The starting design is an antibody Fv directed at a putative transcriptional regulator from Lactococcus.

Target sequence: MEQESKFYLRLKSLSSDLGKSINQVEKELGYSRNALHNYNENHMPSALRLIELSDYFEVSPNYLIGKSDVLNSNKLCLNDMFDNLSLNEKMELFSICTRWVISKGEA

Starting design: VH: QVQLVQSGAEVKKPGASVKVSCKASGYDFYYYRIHWVRQAPGQGLEWMGRISPFFGLTKYAPRLQDRVTMTRDTSTSTVYMELSSLRSEDTAVYYCARLPRRLRYSDSVWGQGTTVTVSS VL: DVVMTQSPLSLPVTLGQPASISCKSSQSLLNNNSNNQLNWFQQRPGQSPRRLIYKASILDSGVPDRFSGSGSGTDFTLKISRVEAEDVGVYYCMQMFYAPTTFGQGTRLEIK

Structure prediction before any mutation:
């Protein structure tokens, strides 16, 4: 018997708490059938999928991927998170944020 | 204590835009959707849309999607609702609300409301 | 969209007497855990809405126990065992189990 991933166990727990099956969650998110069941073998989601699941369940991405045992982060200040990034990580974050701003059409 | 504080009343002419702010405090702003609900005088509650602050993901009521824009400023824990091309029918009290999908004790919070009056 | 239908829309009540408000949803709000995802809100005159009841029957923080909720699936009832002057306002049922979030039309409770 294979050990289910922490990510998949958390998906199941969060779905159960809402009273929805994994299939129902897939349908509501517009995913293909079994798209979420594929994570039962310790696979990690894409960034887009992690974002959508974090939004759907209203929990931190770090909780979903097992980097935190706290359901939601209590940190309200992004400055501390930013300060702990390497220069390369800061540059990557800037690129991601810039691309997002351009895609929303904001001046 | 969990709080949502909205900007003050607005008076606008038809065709203008209004932008209402909603400042959140007392909880983790990133992980809870903020809904916008309006109420015309003497009428019921009309859901306008919601925003998820962490990634700025939005969903709007189809009737309003061409005129409504919701944004957030994570540095000030504030969400904004902008309604353009105002009509007299848009005269209403506009509420922001934290209404978590996962229903829990004491988790529903509403702003105090912002009156927007659209008149010639 | 899930349609939420309340009755009555206007409810004059004598002080101290019971009140009952009905809400019917166009789709079942019963989830896989046998919990009904129905909310009741109160809006007092000049105030923001306040949640009274969630999951059809669970009283929210600070809500007096003269309020109660019952029902399942598509049919739900809010009851006030003895109406007090402070209970004047409009009562809404609401669901967010299905997208989009939808409200009932509201029931205006008034003291005769």

All structures, and every verdict on whether a substitution strengthens, weakens or maintains binding, are computed rather than measured. Binder residues are marked HC (heavy chain) or LC (light chain), unmarked residues are the target's, and numbering is sequential along each chain.

The Fv sits across two helices and their adjoining loops. HC Arg33 and HC Arg50 form salt bridges with target Asp55, beside a patch where HC Phe55 covers Ile51 and Pro61. In CDR-H3, HC Arg102 and HC Arg104 pair with Asp17. The light chain follows the stretch from Ser16 to Lys20, largely through hydrogen bonds to its backbone. This design is the first reference.

HC S52R, in CDR-H2, scores level with the reference. The serine's hydrogen bond to Asp55 gives way to an arginine that bonds to Ser54 and the Val59 backbone and lies against Asp55 and Glu58. The new bonds may only repay the lost one and the cost of ordering a long side chain. The serine stays.

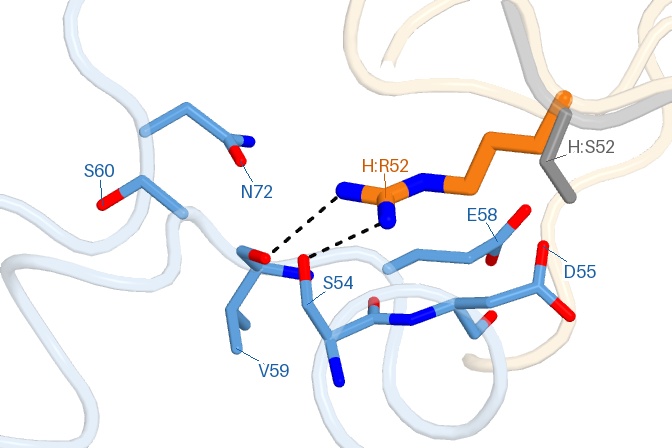
HC S52R near target Ser54, Asp55, Glu58 and Val59, with the old binder laid onto the new pose, the old side chain gray, the new one orange and target residues blue. Here and below, any dashes link polar atoms that lie close in one sampled model; only those that persist from model to model count as bonds in the text.

LC N33D, in CDR-L1, is expected to hurt and is dropped. The asparagine hydrogen-bonds to the Ser16 backbone, whereas the variant cannot be placed reliably. Aspartate has a similar shape but lacks the amide donor, and its charge may be unwelcome near Asp17.

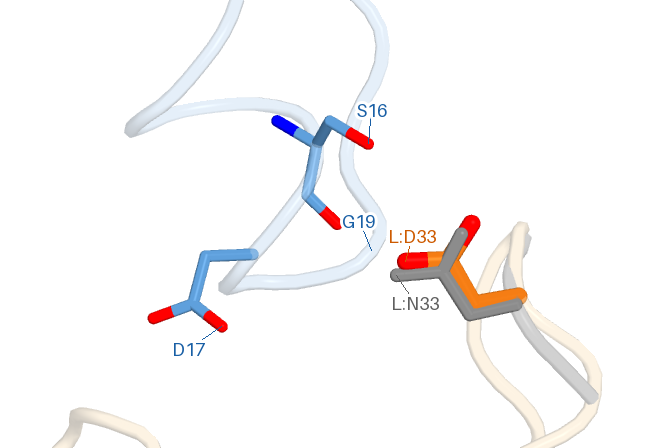
LC N33D laid onto the earlier pose, beside target Ser16, Asp17 and Gly19.

HC F55Y + LC F97Y leaves predicted binding about the same. In CDR-L3, LC Tyr97 keeps the Lys20 contacts and adds a hydrogen bond to the Gly19 backbone. In CDR-H2, HC Tyr55 still meets Ile51, but both it and HC Phe54 lose Pro61. A polar gain may offset a packing loss, and neither substitution is kept.

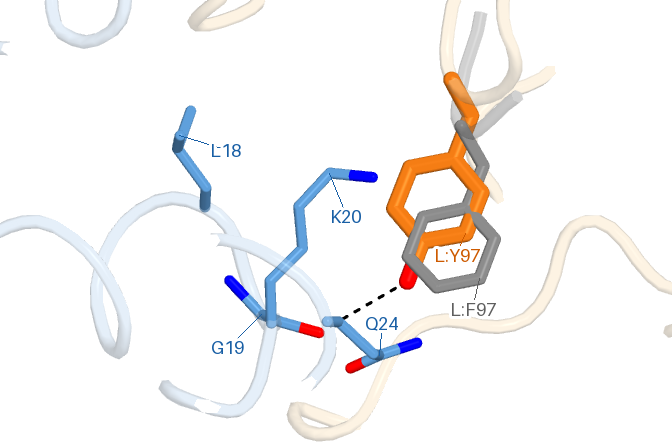
LC F97Y with target Leu18, Gly19, Lys20 and Gln24.

HC Y32R + HC R104A scores above the reference and replaces it. In CDR-H1, a tyrosine grazing Asn72 becomes an arginine just reaching Glu58, while the alanine gives up a salt bridge to Asp17. The pose shifts, bringing HC Leu103 against Asp17 and breaking the bridge from HC Arg33 to Asp55. Positive charge may be more useful near Glu58, although this variant cannot separate the two substitutions.

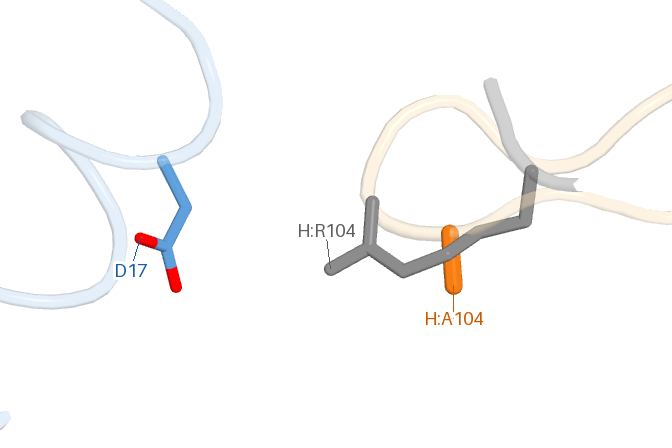
HC R104A beside target Asp17.

With HC R50H + HC L57Y, both in CDR-H2, the Fv is less likely to bind, by the model. The shorter, mostly neutral histidine loses the salt bridge to Asp55, while the tyrosine covers Ile51 and Asp55 as leucine did. HC Phe54 and HC Phe55 also leave Pro61. These losses plausibly outweigh a new bridge from HC Arg32 to Glu58, and the pair is discarded.

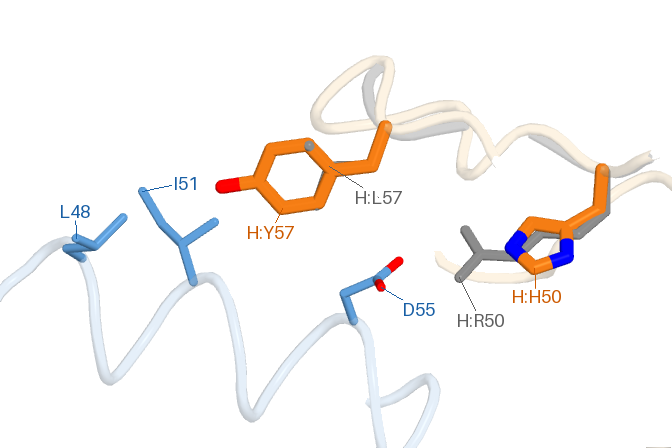
HC R50H + HC L57Y near target Leu48, Ile51 and Asp55, with the old binder laid onto the new pose.

HC L103F + LC F97H scores far below the reference, which stands. In the reference, HC Leu103 of CDR-H3 nestles against Asp17, Leu18 and Phe57, and LC Phe97 lies along Lys20. The variant has no dependable pose. A rigid ring may crowd the leucine's site, but either substitution could contribute.

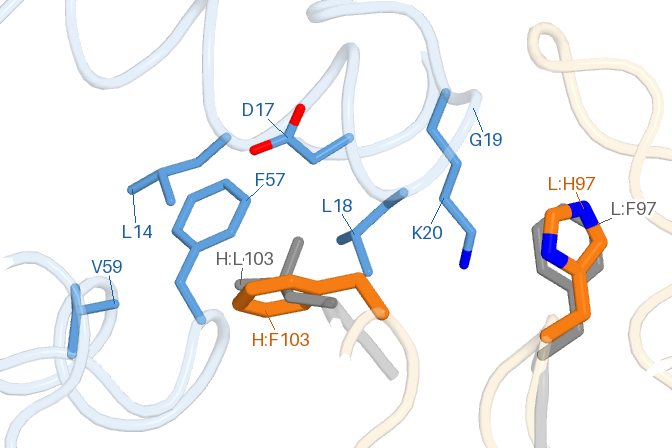
HC L103F + LC F97H among target residues including Asp17, Leu18, Lys20 and Phe57.

HC R33H, in CDR-H1, is expected to help and is carried forward. The arginine bonds to the Asp55 backbone and forms a salt bridge with Glu58. Histidine gives up that bridge but hydrogen-bonds to both the backbone and side chain of Asp55, rests against both acidic residues, and bonds to Glu58 through its own backbone. As the pose shifts, HC Tyr31 gains Val59 and Pro61, and HC Ser52 releases Asp55. A compact polar ring seems to fit here better than a long cation.

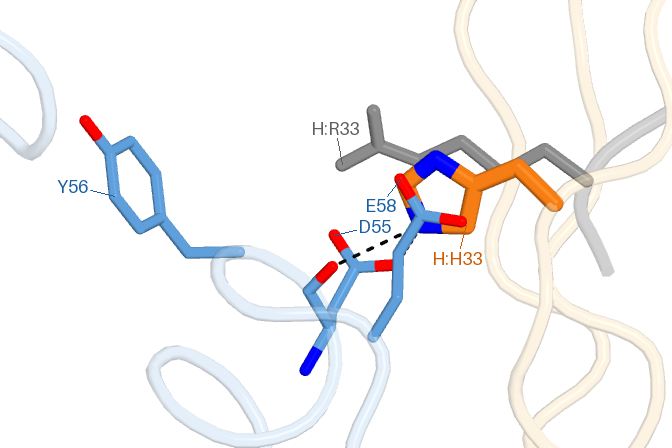
HC R33H with target Asp55, Tyr56 and Glu58.

HC R101S + LC F97Y makes no clear difference to the score and is not adopted. The CDR-H3 serine loses arginine's contacts with Leu18 and Tyr56 and its bridge to Glu58, and neighbouring HC Arg102 lets go of Asp17. LC Tyr97 holds Lys20 as before. Removing a positive charge near Lys20 might compensate, but HC Arg102 now approaches that lysine, so the contacts do not fully explain the tie.

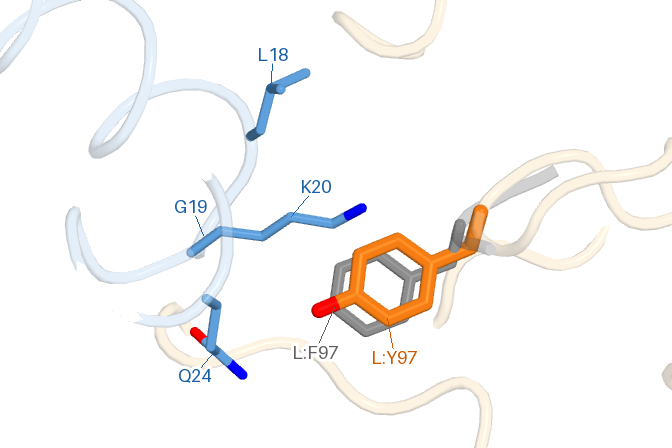
LC F97Y beside target Leu18, Gly19, Lys20 and Gln24.

HC Y105W + LC F97H also scores about even, leaving the reference unchanged. In CDR-H3, tryptophan settles against Glu58, where tyrosine only brushed Glu58, Leu71 and Asn72. LC His97 preserves the backbone bond and packing with Lys20. Since histidine is tolerated here, HC L103F becomes the likelier cause of the earlier large drop.

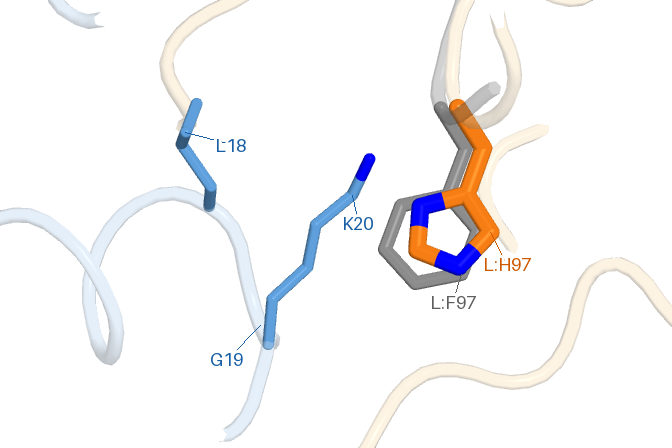
LC F97H near target Leu18, Gly19 and Lys20, with the old binder laid onto the new pose.

HC H33F is expected to hurt badly and is rejected. The model finds no trustworthy placement for this variant. Phenylalanine is larger than histidine and has no ring nitrogens to bond with Asp55, which suggests that this acidic site needs polarity and that a ring alone is insufficient.

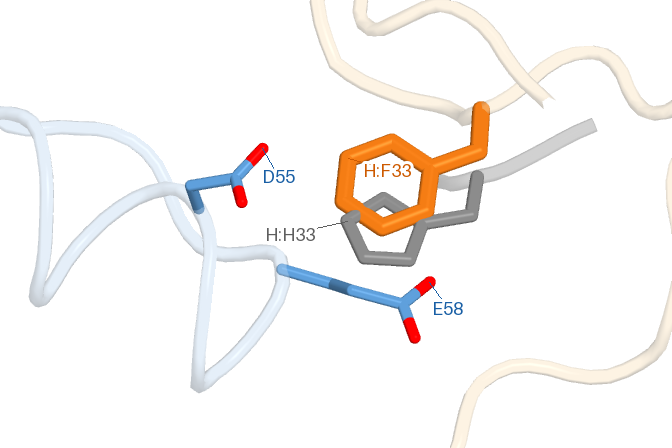
HC H33F with target Asp55 and Glu58.

HC R32Y + HC F55Y falls far below the reference and is set aside. Restoring HC Tyr32 removes the salt bridge that the arginine now makes with Glu58. HC Tyr55 retains the packing on Ile51, Ser54 and Pro61 and adds a hydrogen bond to Ser54, but the pose shifts and HC Tyr31 loses Val59 and Ser60. The missing bridge is the stronger suspect, since HC F55Y was tolerated in an earlier pair.

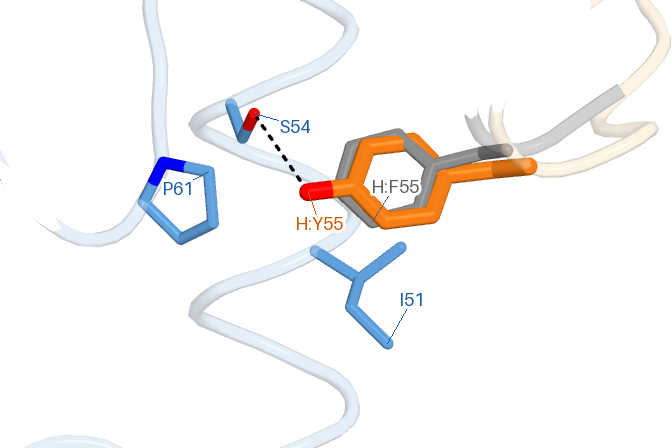
HC F55Y with target Ile51, Ser54 and Pro61.

By the model, HC R102M + LC N32Y is more likely to bind, and it becomes the reference. Methionine gives up the Asp17 salt bridge and a bond to the Phe57 backbone, lying against Asp17 and Leu18, while the backbones of HC Leu103 and HC Ala104 gain hydrogen bonds to Asp17. In CDR-L1, LC Tyr32 keeps the backbone pairing with Gly19 and spreads over Lys20 and Ser21. Closer seating of either loop could account for the gain.

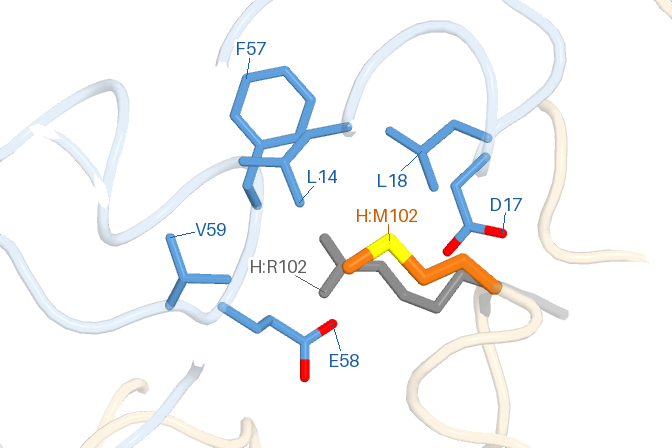
HC R102M among target residues including Leu14, Asp17, Leu18 and Phe57.

HC R32Y on its own scores far below the reference. The arginine's charge pairing with Glu58 is no longer possible, and no reliable pose emerges. This isolates HC Arg32 as important in the current design, probably through that salt bridge, and it is retained.

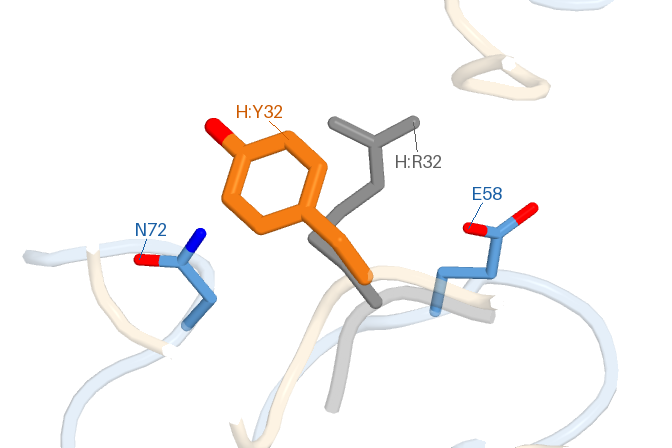
HC R32Y laid onto the earlier pose, near target Glu58 and Asn72.

HC Y30F, in CDR-H1, is expected neither to help nor to hurt. The tyrosine has no lasting contact with the target, and phenylalanine only skims Asn74. The hydroxyl appears to matter little at this rim position, and the reference is unchanged.

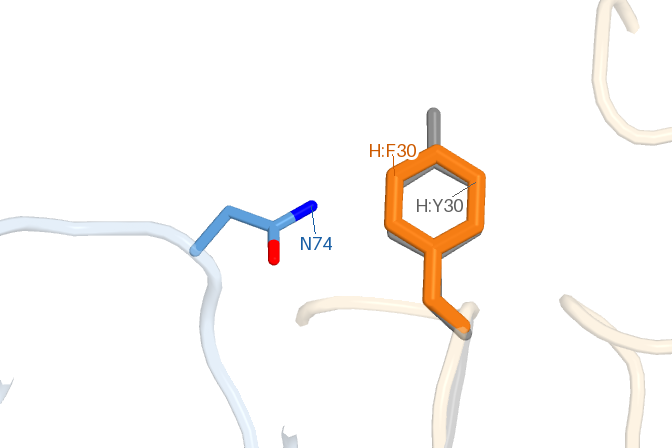
HC Y30F beside target Asn74.

HC R101S + HC M102I makes binding much less likely in the model and is not kept. Serine loses the contacts with Leu18 and the Tyr56 backbone, and isoleucine keeps Leu18 but leaves Asp17. In the shifted pose, HC Leu103 and HC Ala104 lose their backbone bonds to Asp17, and HC Tyr105 its bond to Glu58. HC R101S was tolerated beside HC Arg102, so the branched isoleucine, or the combination, may be what unseats CDR-H3.

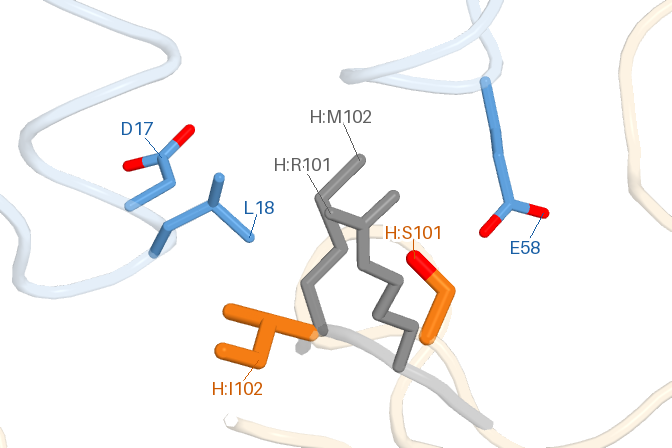
HC R101S + HC M102I near target Asp17, Leu18 and Glu58, with the old binder laid onto the new pose.

The best design carries HC Y32R + HC R33H + HC R102M + HC R104A + LC N32Y. It scores far above the start, and its interface is predicted with moderate confidence.

Final design: VH: QVQLVQSGAEVKKPGASVKVSCKASGYDFYYRHIHWVRQAPGQGLEWMGRISPFFGLTKYAPRLQDRVTMTRDTSTSTVYMELSSLRSEDTAVYYCARLPRMLAYSDSVWGQGTTVTVSS VL: DVVMTQSPLSLPVTLGQPASISCKSSQSLLNYNSNNQLNWFQQRPGQSPRRLIYKASILDSGVPDRFSGSGSGTDFTLKISRVEAEDVGVYYCMQMFYAPTTFGQGTRLEIK

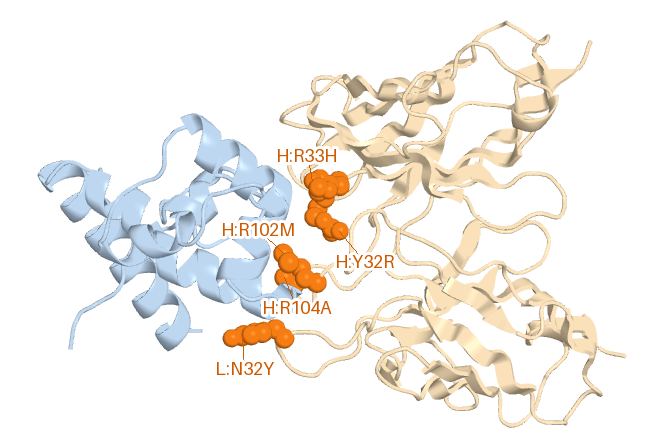
The whole final complex, with the target pale blue, the binder pale orange and side chains that differ from the start as orange spheres.

The predictions favor a binder that meets target Asp55 and Glu58 with well-placed charges and hydrogen bonds. The clearest preferences are a cation at HC 32 and the small polar ring of histidine at HC 33. Paired substitutions also support keeping HC Arg50 at Asp55. Nearby, the aromatic HC Tyr31 and HC Phe55 cover the surface around Pro61.

Around Asp17 and Leu18, the favored CDR-H3 has flexible, nonpolar HC Met102 followed by HC Leu103 and small HC Ala104, with the loop backbone bonding to the aspartate. Along Ser16 to Ser21, the model favors a neutral amide at LC 33 and accommodates rings at LC 32 and LC 97. HC 30, HC 52, HC 105 and LC 97 tolerate some variation without evident gain.

The predictions argue against tyrosine at HC 32, phenylalanine at HC 33 and aspartate at LC 33. Less directly, they also disfavor a bulky ring at HC 103, and serine at HC 101 combined with isoleucine at HC 102.